# Editing an antibody Fv against a Bacteroidota antitoxin

The starting design was an antibody Fv directed at a Bacteroidota antitoxin, or possibly one domain of it.

Target: MDYKKNTSNFAVVNEAINSYVTNLNTASIFNFNKENNSFSDFFDNKMLVIQVIKKGLPYKIFNAIKKIIPFTEDEWANYLNISKKSLQRYSNDKNHLFKPIHTEKIIELAEVTNFGKDVFDSTEQFYLWLNTPLFVFNNLKPSELLQDSYGKELVMEELNRIEHGIFG

Starting design: VH: EVQLVESGGGLVQPGGSLRLSCAASGFTLSGKAMHWVRQAPGKGLEWVASIFISPSLAYYADSVKGRFTISADTSKNTAYLQMNSLRAEDTAVYYCARFIFDDDDDEDNRDYWGQGTLVTVSS VL: DIQMTQSPSSLSASVGDRVTITCRASQSILERLAWYQQKPGKAPKLLIYSATSLESGVPSRFSGSRSGTDFTLTISSLQPEDFATYYCQQQDSMPFTFGQGTKVEIK

Predicted starting complex, target first:
């Protein structure tokens, strides 16, 4: 494939999510339509997100998400609290489904990245910001806070402040 | 062809001010991070400041906080380093730089350095 | 701040020798380390990024490796044009600290 990878990677993720969701017997109940759904539409449909978490995310979709998120294999293993060896084993199993706890973390990081790339218009700047110790976080990095849901919410709040020109 | 060209260096007395410029060509600064790195004569490299351009966020080494201001003007495709309250220990060659960001599709995310501009702070 | 402890500070070697330069980070930086070469009066030139990746146009005699927080630059067969000072830089987080440098002199 010889095309712009950032744009097509989001399209690949959107297509993978849409394909997976159409096989969840409940997609129409949650008003999630196969056509014209964006990645942001998925995050806004909380009941559908819950069903995906409970069913488990296929490795194929995780692999597509990895292409739009700038985390290394070490970082992914750390966020998911699994060994790099386990993560490598899953990559060789085309039918692997992540457990609910891992699926939830993957979706959380995807949501943060989707918003962060909108805020900065740049994967480079967003990734550098994620690794910048911030005074508002008591000199912790945003990437360190993403380990849990409270930290994720703090990161999302700060990204929102940056978007509206309020820097902490 | 990407180029970074620094200018504005020179001799200044302690307590004085200088403004360095880094003119970029071959790519646009909008959406990029830019860095200033300095090297005192006969010494190693020291990171000084970085700027994210859109939104504009600036970061500084402790040794220059409160004295230096990094900025950019996207209409002129130029980054700046305003240096105030200069001290003898600020004597260095100042480089502007882009650090590599591993992105298969964007040649603008490679490693680029200017030629450097000398700042001498002396009585 | 992440301290980068680079060694040795200088070395002398003959053309054809294998040269090894090391950096240790004071905390995890994953693979986010670059190796630069600098000749007198010139800007630094990137050799290795992401600990092990060779930059385009850099001769294959240069290589990088990582073991935890220990990083190594190797020149497999030293050439006359490799006479320079070498720096590691962590690119994990600000401040983007450099090692102290290693001056490589040809005997």
């Amino acid at each position: 494939m010889d095309y712009k990878k950032n744009t097509s990677n989001f399209a690949v993720v959107n297509e993978a999510i849409n394909s997976y969701v159409t096989n969840l017997n409940t997609a129409s109940i949650f008003n999630f339509n196969k056509e014209n759904n964006s990645f942001s539409d998925f995050f806004d449909n909380k009941m559908l997100v819950i069903q995906v978490i409970k069913k488990g995310l296929p490795y194929k979709i995780f692999n597509a998400i990895k292409k739009i998120i700038p985390f290394t294999e070490d970082e992914w293993a750390n966020y998911l609290n699994i060994s790099k060896k386990s993560l490598q084993r899953y990559s060789n199993d085309k039918n692997h489904l992540f457990k609910p706890i891992h699926t939830e973390k993957i979706i959380e990081l995807a949501e943060v990245t989707n918003f962060g790339k909108d805020v900065f218009d740049s994967t480079e700047q967003f990734y550098l910001w994620l690794n910048t110790p911030l005074f508002v976080f008591n000199n912790l990095k945003p990437s360190e806070l993403l380990q849990d849901s409270y930290g994720k919410e703090l990161v999302m709040e700060e990204l929102n402040r940056i978007e509206h020109g309020i820097f902490g | 062809e990407v180029q970074l060209v620094e200018s504005g260096g020179g001799l200044v007395q302690p307590g004085g001010s200088l403004r360095l410029s880094c003119a970029a060509s071959g790519f646009t600064l909008s959406g990029k991070a830019m860095h200033w790195v300095r090297q005192a004569p006969g010494k190693g490299l020291e990171w000084v400041a970085s700027i994210f351009i859109s939104p504009s966020l600036a970061y500084y080494a402790d040794s220059v906080k409160g004295r230096f201001t990094i900025s950019a003007d996207t209409s002129k495709n130029t980054a700046y380093l305003q240096m105030n309250s200069l001290r003898a220990e600020d004597t260095a060659v100042y480089y502007c730089a882009r650090f590599i960001f591993d992105d298969d599709d964007d040649e603008d995310n490679r490693d680029y350095w200017g030629q450097g501009t000398l700042v001498t702070v002396s009585s | 701040d992440i301290q980068m402890t680079q060694s040795p500070s200088s070395l002398s070697a003959s053309v054809g020798d294998r040269v090894t330069i090391t950096c240790r980070a004071s905390q995890s930086i994953l693979e986010r380390l670059a190796w630069y070469q600098q000749k007198p009066g010139k800007a630094p030139k990137l050799l290795i990024y992401s600990a092990t990746s060779l930059e385009s146009g850099v001769p294959s005699r240069f290589s990088g490796s990582r073991s935890g927080t220990d990083f190594t630059l190797t020149i497999s067969s030293l050439q006359p044009e490799d006479f320079a000072t070498y720096y590691c830089q962590q690119q994990d987080s600000m401040p983007f600290t450099f090692g102290q440098g290693t001056k490589v002199e040809i005997k």

Nothing was measured in the lab: every structure and outcome was computed. Numbering is sequential along each chain. Binder residues are marked VH or VL, and unmarked residues belong to the target.

VH CDR-H2 covered a largely hydrophobic patch including Phe120, Leu128, Trp129 and Ile162, while CDR-H1 hydrogen-bonded to Ser122 and Gln125. Salt bridges joined VH Arg98 to Glu124, VL Arg32 to Glu75, VL Arg66 to Asp74 and VL Asp92 to Lys141. This design was the first lead. Each variant was built on and compared with the current lead, and only improvements were carried forward.

## 1. VH 55

The edit was tyrosine in place of VH Pro55, a CDR-H2 residue that packed on Phe120 and Ile162. Predicted recognition of the target was much poorer. No reliable pose emerged, perhaps because a bulky, rigid ring fitted this spot badly.

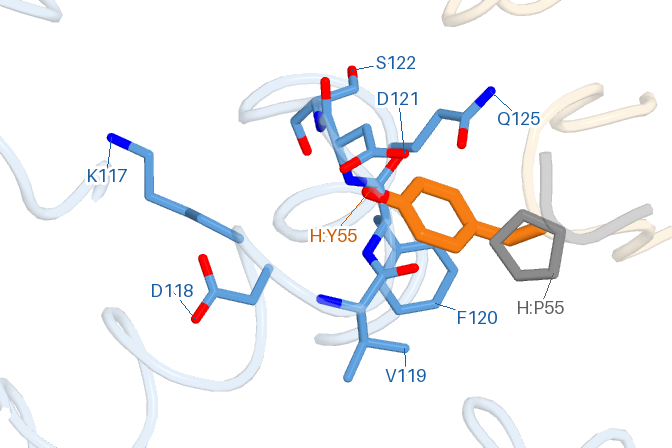
Tyrosine (orange) in place of VH Pro55 (gray), laid onto the earlier pose, with target Val119, Phe120 and Gln125 in blue. Only one of the repeated predictions is pictured each time, with dashes for its possible hydrogen bonds; some don't hold up in repeat predictions, and the text doesn't count them.

## 2. VH 52 and VH 99

Histidine went in place of VH Phe52, which lay against Gln125, Leu128 and Trp129, and leucine in place of VH Phe99, which grazed Glu124. The variant lost much of its predicted affinity and could not be placed confidently. A more polar ring may have suited the hydrophobic patch poorly, though either edit could have been responsible.

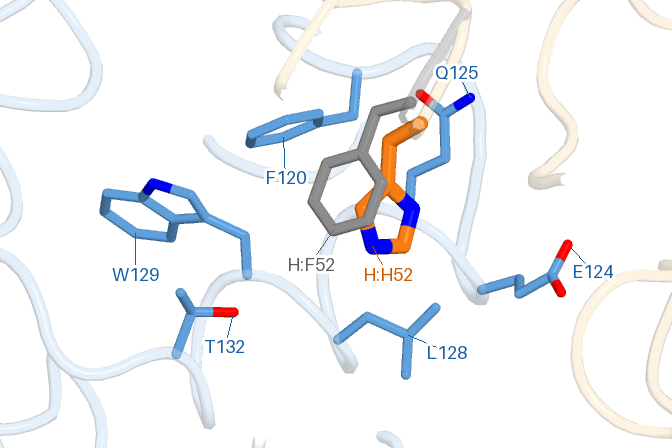
Histidine in place of VH Phe52, laid onto the earlier pose near Gln125, Leu128 and Trp129.

## 3. VH 55

This variant had phenylalanine in place of VH Pro55, the contact for Phe120 and Ile162. It appeared to bind far less tightly in the model, with no dependable pose. Tyrosine's hydroxyl was therefore probably not the main problem earlier.

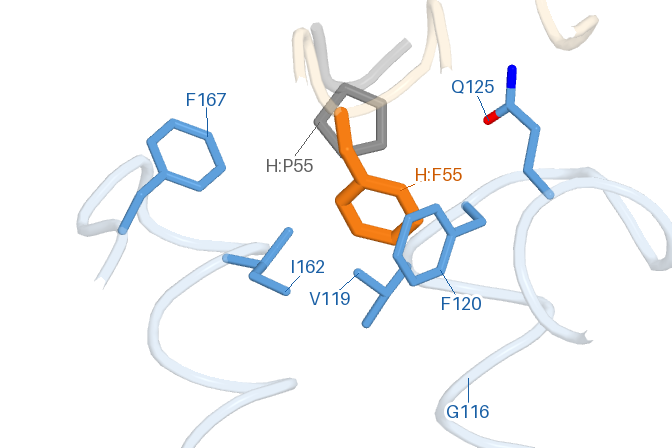
Phenylalanine in place of VH Pro55, laid onto the earlier pose near Phe120, Ile162 and Phe167.

## 4. VH 52 and VH 98

The edits were valine in place of VH Phe52, over Leu128 and Trp129, and tyrosine in place of VH Arg98, the CDR-H3 partner of Glu124. Computed recognition was much poorer, and the pose was uncertain. Reduced hydrophobic coverage, the missing charge or both could explain this.

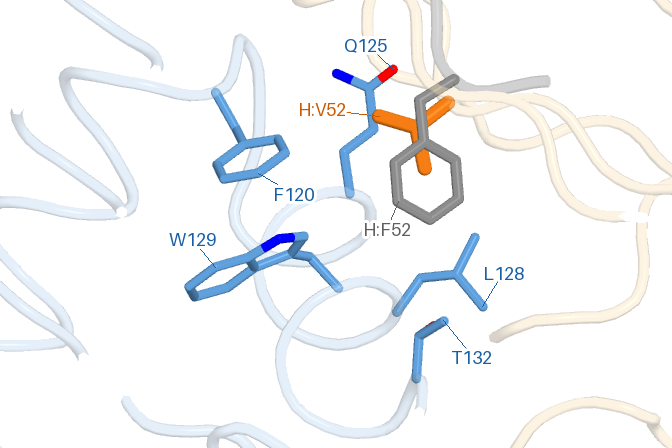
Valine in place of VH Phe52, with Gln125, Leu128 and Trp129.

## 5. VH 59 and VL 32

Arginine went in place of VH Tyr59, which rested on Thr132, and histidine in place of VL Arg32, which paired with Glu75 and both packed on and hydrogen-bonded to Tyr127. Predicted affinity fell sharply, leaving no trustworthy pose. Histidine, shorter and mostly neutral, probably could not replace that salt bridge, but its effect was not isolated.

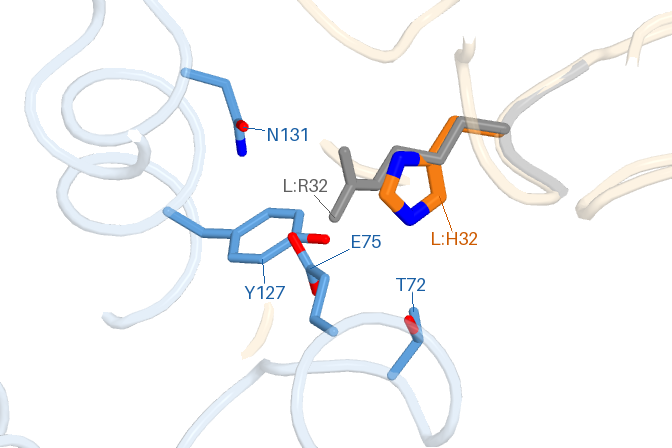
Histidine in place of VL Arg32, laid onto the earlier pose near Glu75 and Tyr127.

## 6. VH 54 and VH 98

This variant carried aspartate in place of VH Ser54, which brushed Phe120, Asp121 and Gln125, and isoleucine in place of VH Arg98, which paired with Glu124. Modelled binding appeared far weaker, without a settled pose. Adding a negative charge and removing a positive one plausibly both clashed with this acidic stretch.

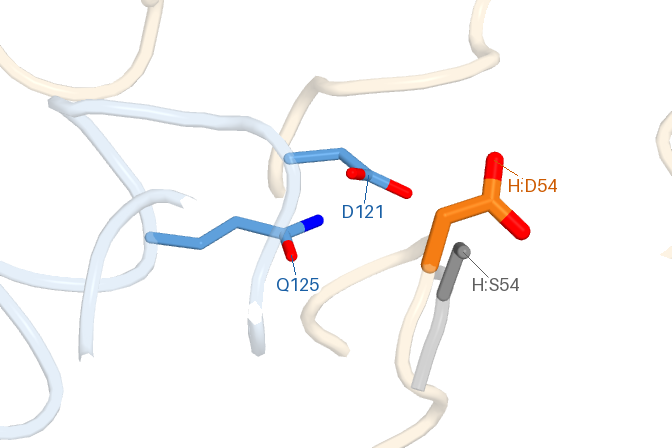
Aspartate in place of VH Ser54, laid onto the earlier pose near Asp121 and Gln125.

## 7. VL 31 and VL 94

Serine went in place of VL Glu31, which packed on Thr72 near the like-charged Asp74, and phenylalanine in place of VL Met94, which lightly touched Thr132 and Pro133. Predicted recognition was much poorer, and no convincing pose was found. The contacts did not explain why, since removing a repulsion might have been expected to help.

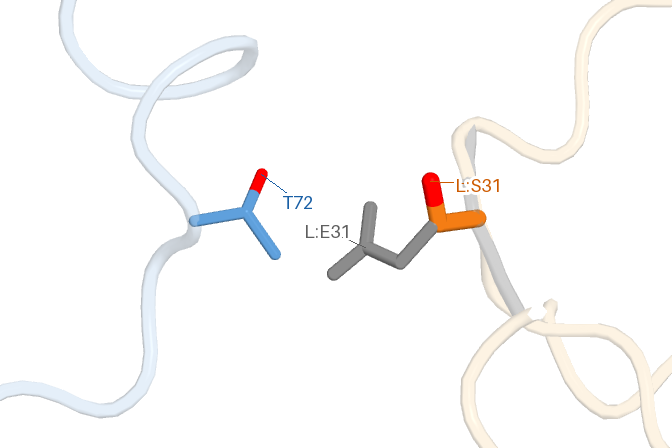
Serine in place of VL Glu31, laid onto the earlier pose beside Thr72.

## 8. VH 55

The edit was alanine in place of VH Pro55, against Phe120 and Ile162. The variant lost predicted affinity, though less severely than the aromatic ones, and its pose was unreliable. Bulk was apparently not the only issue: proline's packing or its restraint of the loop may have mattered too.

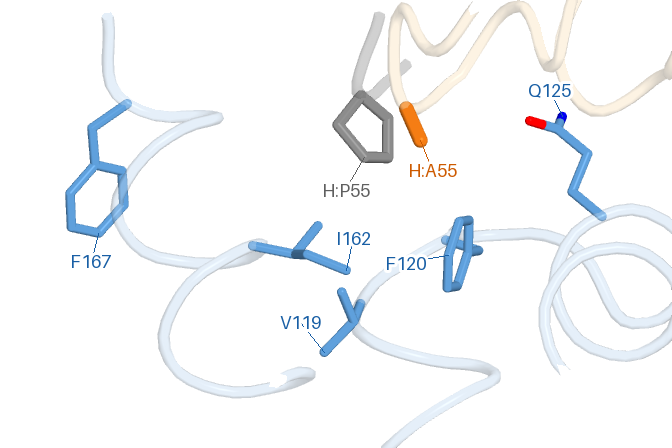
Alanine in place of VH Pro55, with Val119, Phe120 and Ile162.

## 9. VL 92 and VL 94

In CDR-L3, phenylalanine went in place of VL Asp92, which formed a salt bridge with Lys141, and isoleucine in place of VL Met94, at the fringe of Thr132 and Pro133. The variant appeared to bind more tightly in the model and became the current lead.

VL Phe92 packed on Asn131 and VL Ile94 on Thr132. VL Ser93 gained a hydrogen bond to the Asn131 backbone, the VH backbone bond to Gln125 passed from VH Lys32 to VH Ser54, and VL Leu30 left Asp74. Closer packing seemingly outweighed the lost salt bridge, though neither edit could be credited alone.

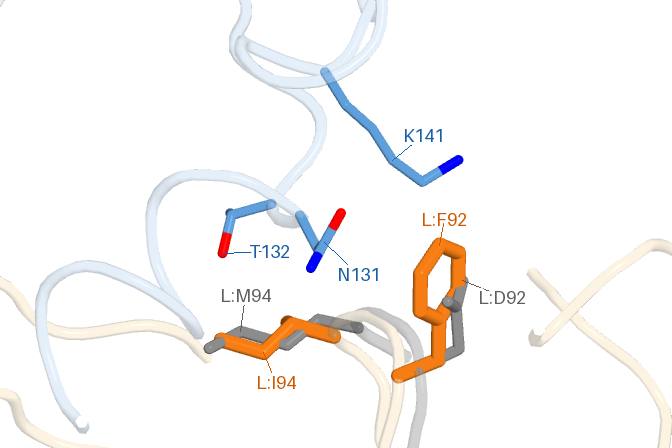
Phenylalanine in place of VL Asp92 and isoleucine in place of VL Met94, with Asn131, Thr132 and Lys141.

## 10. VH 98 and VH 101

The edits were lysine in place of VH Arg98, the partner of Glu124, and serine in place of VH Phe101, which packed on Thr123, Glu124 and Tyr127. Predicted recognition was poorer.

VH Lys98 found no lasting contact, while VH Ser101 hydrogen-bonded to Glu124. The pose shifted, bringing acidic VH Asp103 near Glu124 and costing CDR-H2 its packing on Trp129 and backbone bonds to Gln125. New hydrogen bonds from CDR-H3 apparently did not repay these losses.

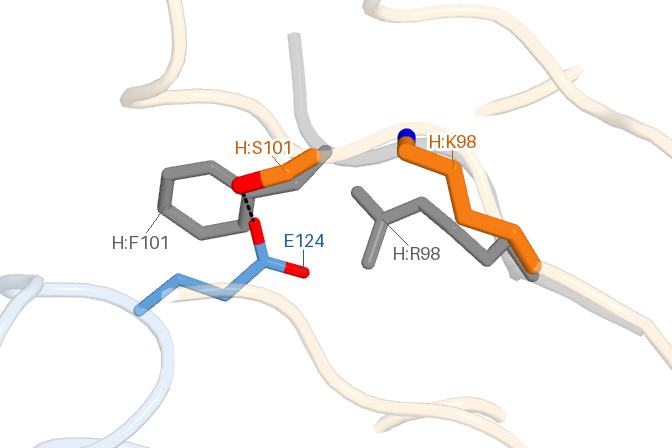
Lysine in place of VH Arg98 and serine in place of VH Phe101 near Glu124, with the old binder laid onto the new pose.

## 11. VH 99 and VH 104

Tyrosine went in place of VH Phe99, which skimmed Glu124, and glycine in place of VH Asp104, which had no stable target contact. The variant lost much of its computed affinity. VH Tyr99 made no persistent contact, VH Gly104 just reached Ser122, and VH Phe101 came off Thr123. These small changes hardly explained the drop, although glycine may have loosened CDR-H3.

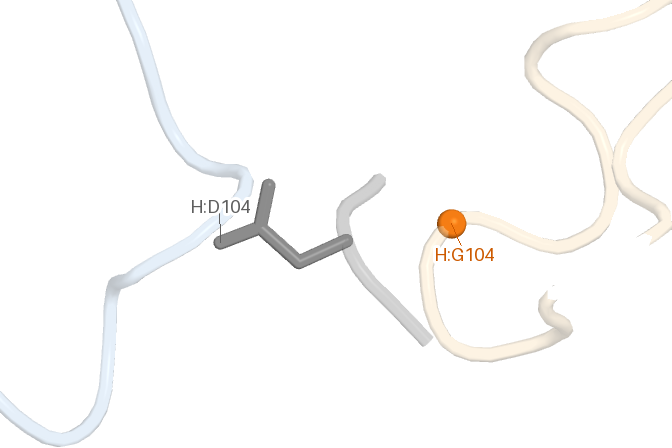
Glycine in place of VH Asp104, with the old binder laid onto the new pose and no target residue close enough to draw.

## 12. VH 101 and VL 32

This variant had tryptophan in place of VH Phe101, against Thr123, Glu124 and Tyr127, and glutamine in place of VL Arg32, which now engaged Tyr127 and the Pro70 backbone. Modelled binding appeared far weaker, and the placement was doubtful. Both edits altered neighbours of Tyr127, so crowding or lost reach there was plausible.

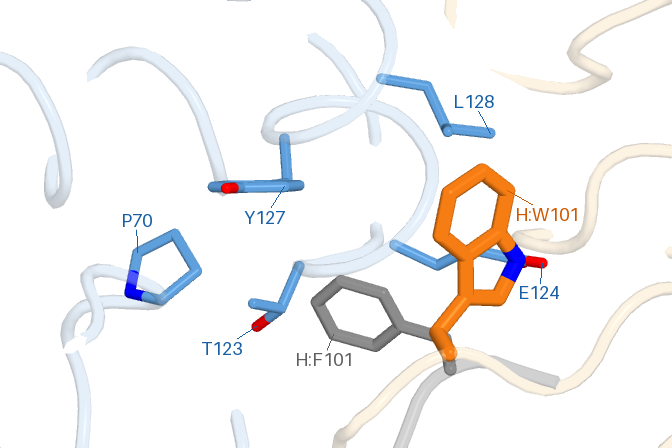
Tryptophan in place of VH Phe101, laid onto the earlier pose near Thr123, Glu124 and Tyr127.

## 13. VH 31 and VL 32

Asparagine went in place of VH Gly31, whose backbone bonded to Ser122 and Gln125, and tyrosine in place of VL Arg32, beside Pro70 and Tyr127. Predicted recognition was much poorer, with no credible pose. A side chain may have disturbed the close approach of CDR-H1, or tyrosine may have lacked arginine's reach and charge.

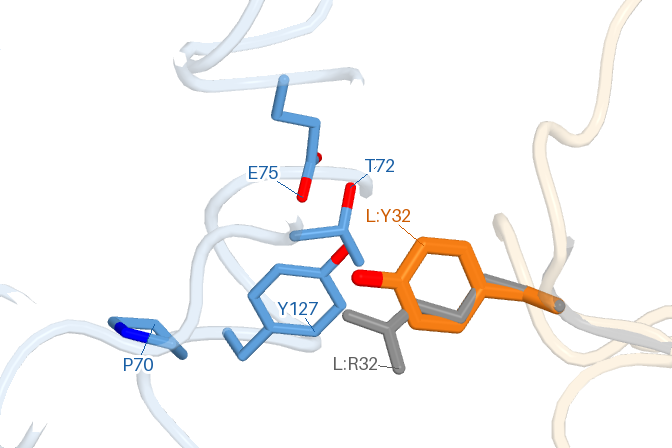
Tyrosine in place of VL Arg32, laid onto the earlier pose near Pro70, Glu75 and Tyr127.

## 14. VH 33

The edit was leucine in place of VH Ala33, a CDR-H1 residue only just in reach of Glu124, Gln125 and Leu128. The variant gained predicted affinity and became the current lead.

VH Leu33 packed on Gln125, probably filling space that alanine had left empty. The pose shifted: VH Pro55 reached Val119, VH Asp104 bonded to Ser122, and VL Arg32 formed a salt bridge with Glu124. CDR-H2 gave up its Trp129 packing and backbone bonds to Gln125, so those seemed replaceable.

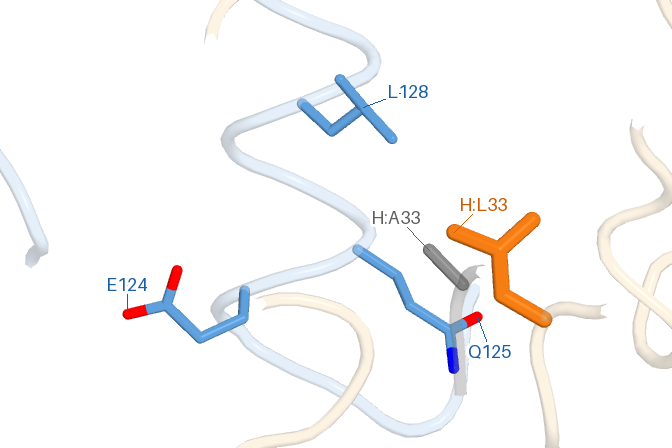
Leucine in place of VH Ala33, with Glu124, Gln125 and Leu128.

## 15. VH 55 and VL 30

Arginine went in place of VH Pro55, now on Val119, Phe120 and Ile162, and asparagine in place of VL Leu30, which loosely touched Thr72, Glu75 and Tyr127. The variant appeared to bind more tightly in the model and became the current lead.

VH Arg55 packed along Val119, Ile162 and Glu163 and hydrogen-bonded to the backbones of Asp118, Val119 and Glu163. VL Asn30 packed on Thr72 and bonded to Glu75 and Tyr127, while VH Asp104 lost its bond to Ser122. Unlike the aromatic rings or alanine, a long, flexible side chain could presumably both pack and reach backbone carbonyls. However, the pose had changed since those variants, and either edit may have driven the gain.

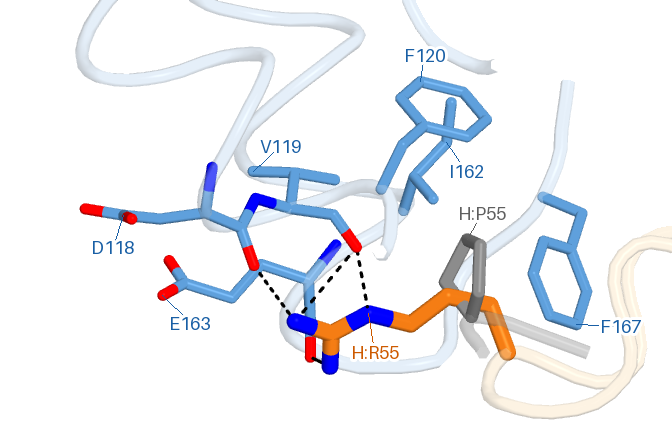
Arginine in place of VH Pro55, with Asp118, Val119, Ile162 and Glu163.

## 16. VH 52

The edit was threonine in place of VH Phe52, which now packed on Phe120 and Gln125. Predicted recognition was much poorer.

VH Thr52 kept Gln125 but lost Phe120. The pose shifted, VH Leu33 slid from Gln125 to Glu124 and Leu128, and the bonds from VH Ser54 to Asp121 and VH Arg55 to Asp118 broke. Together with the histidine and valine variants, this suggested that a large hydrophobic ring here anchored CDR-H2.

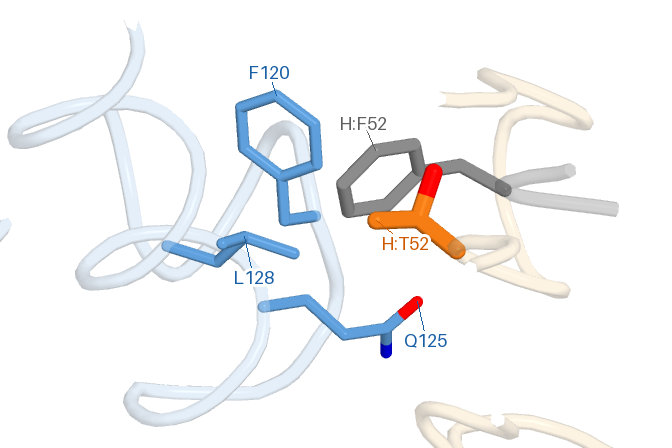
Threonine in place of VH Phe52, with Phe120, Gln125 and Leu128.

## The final design

Variant 15 was the best overall, with a confident modelled interface and far better predicted binding than the start. It carried VH Leu33 and Arg55, and VL Asn30, Phe92 and Ile94.

Final design: VH: EVQLVESGGGLVQPGGSLRLSCAASGFTLSGKLMHWVRQAPGKGLEWVASIFISRSLAYYADSVKGRFTISADTSKNTAYLQMNSLRAEDTAVYYCARFIFDDDDDEDNRDYWGQGTLVTVSS VL: DIQMTQSPSSLSASVGDRVTITCRASQSINERLAWYQQKPGKAPKLLIYSATSLESGVPSRFSGSRSGTDFTLTISSLQPEDFATYYCQQQFSIPFTFGQGTKVEIK

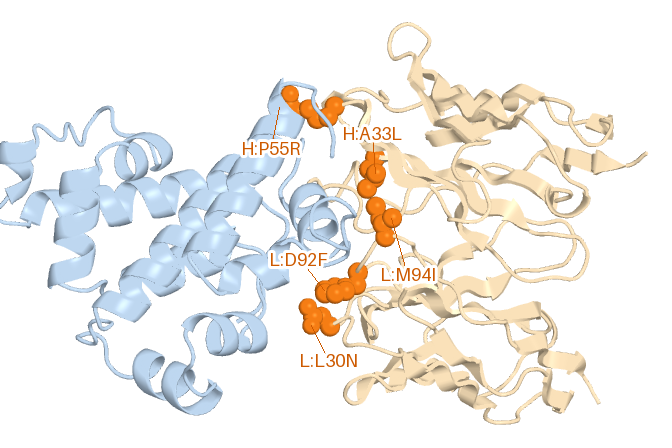
The final complex, with the target in pale blue, the binder in pale orange and side chains that differ from the start as orange spheres.

## What this target wants

The predictions favored hydrophobic cover from Phe120 to Thr132. The clearest evidence, from single edits, supported phenylalanine at VH 52 against Phe120 and Gln125, and leucine at VH 33 against Gln125. VH Leu57 extended that cover to Ile162 and Phe167. VL Phe92 and Ile94, favored as a pair, packed along Tyr127, Leu128, Asn131 and Thr132.

Around this core, the predictions favored hydrogen-bond donors: arginine at VH 55 for the backbone near Val119 and Glu163, together with asparagine at VL 30 for Glu75 and Tyr127. VL Arg32 engaged Glu124 and Tyr127. Every variant replacing it or VH Arg98 fared worse, although each carried a second edit and VH Arg98 was not among the final contacts.

The predictions argued against small or polar residues at VH 52 and, at least in the starting pose, aromatics or alanine at VH 55. More tentatively, they discouraged an acid at VH 54, near Asp121, and glycine at VH 104.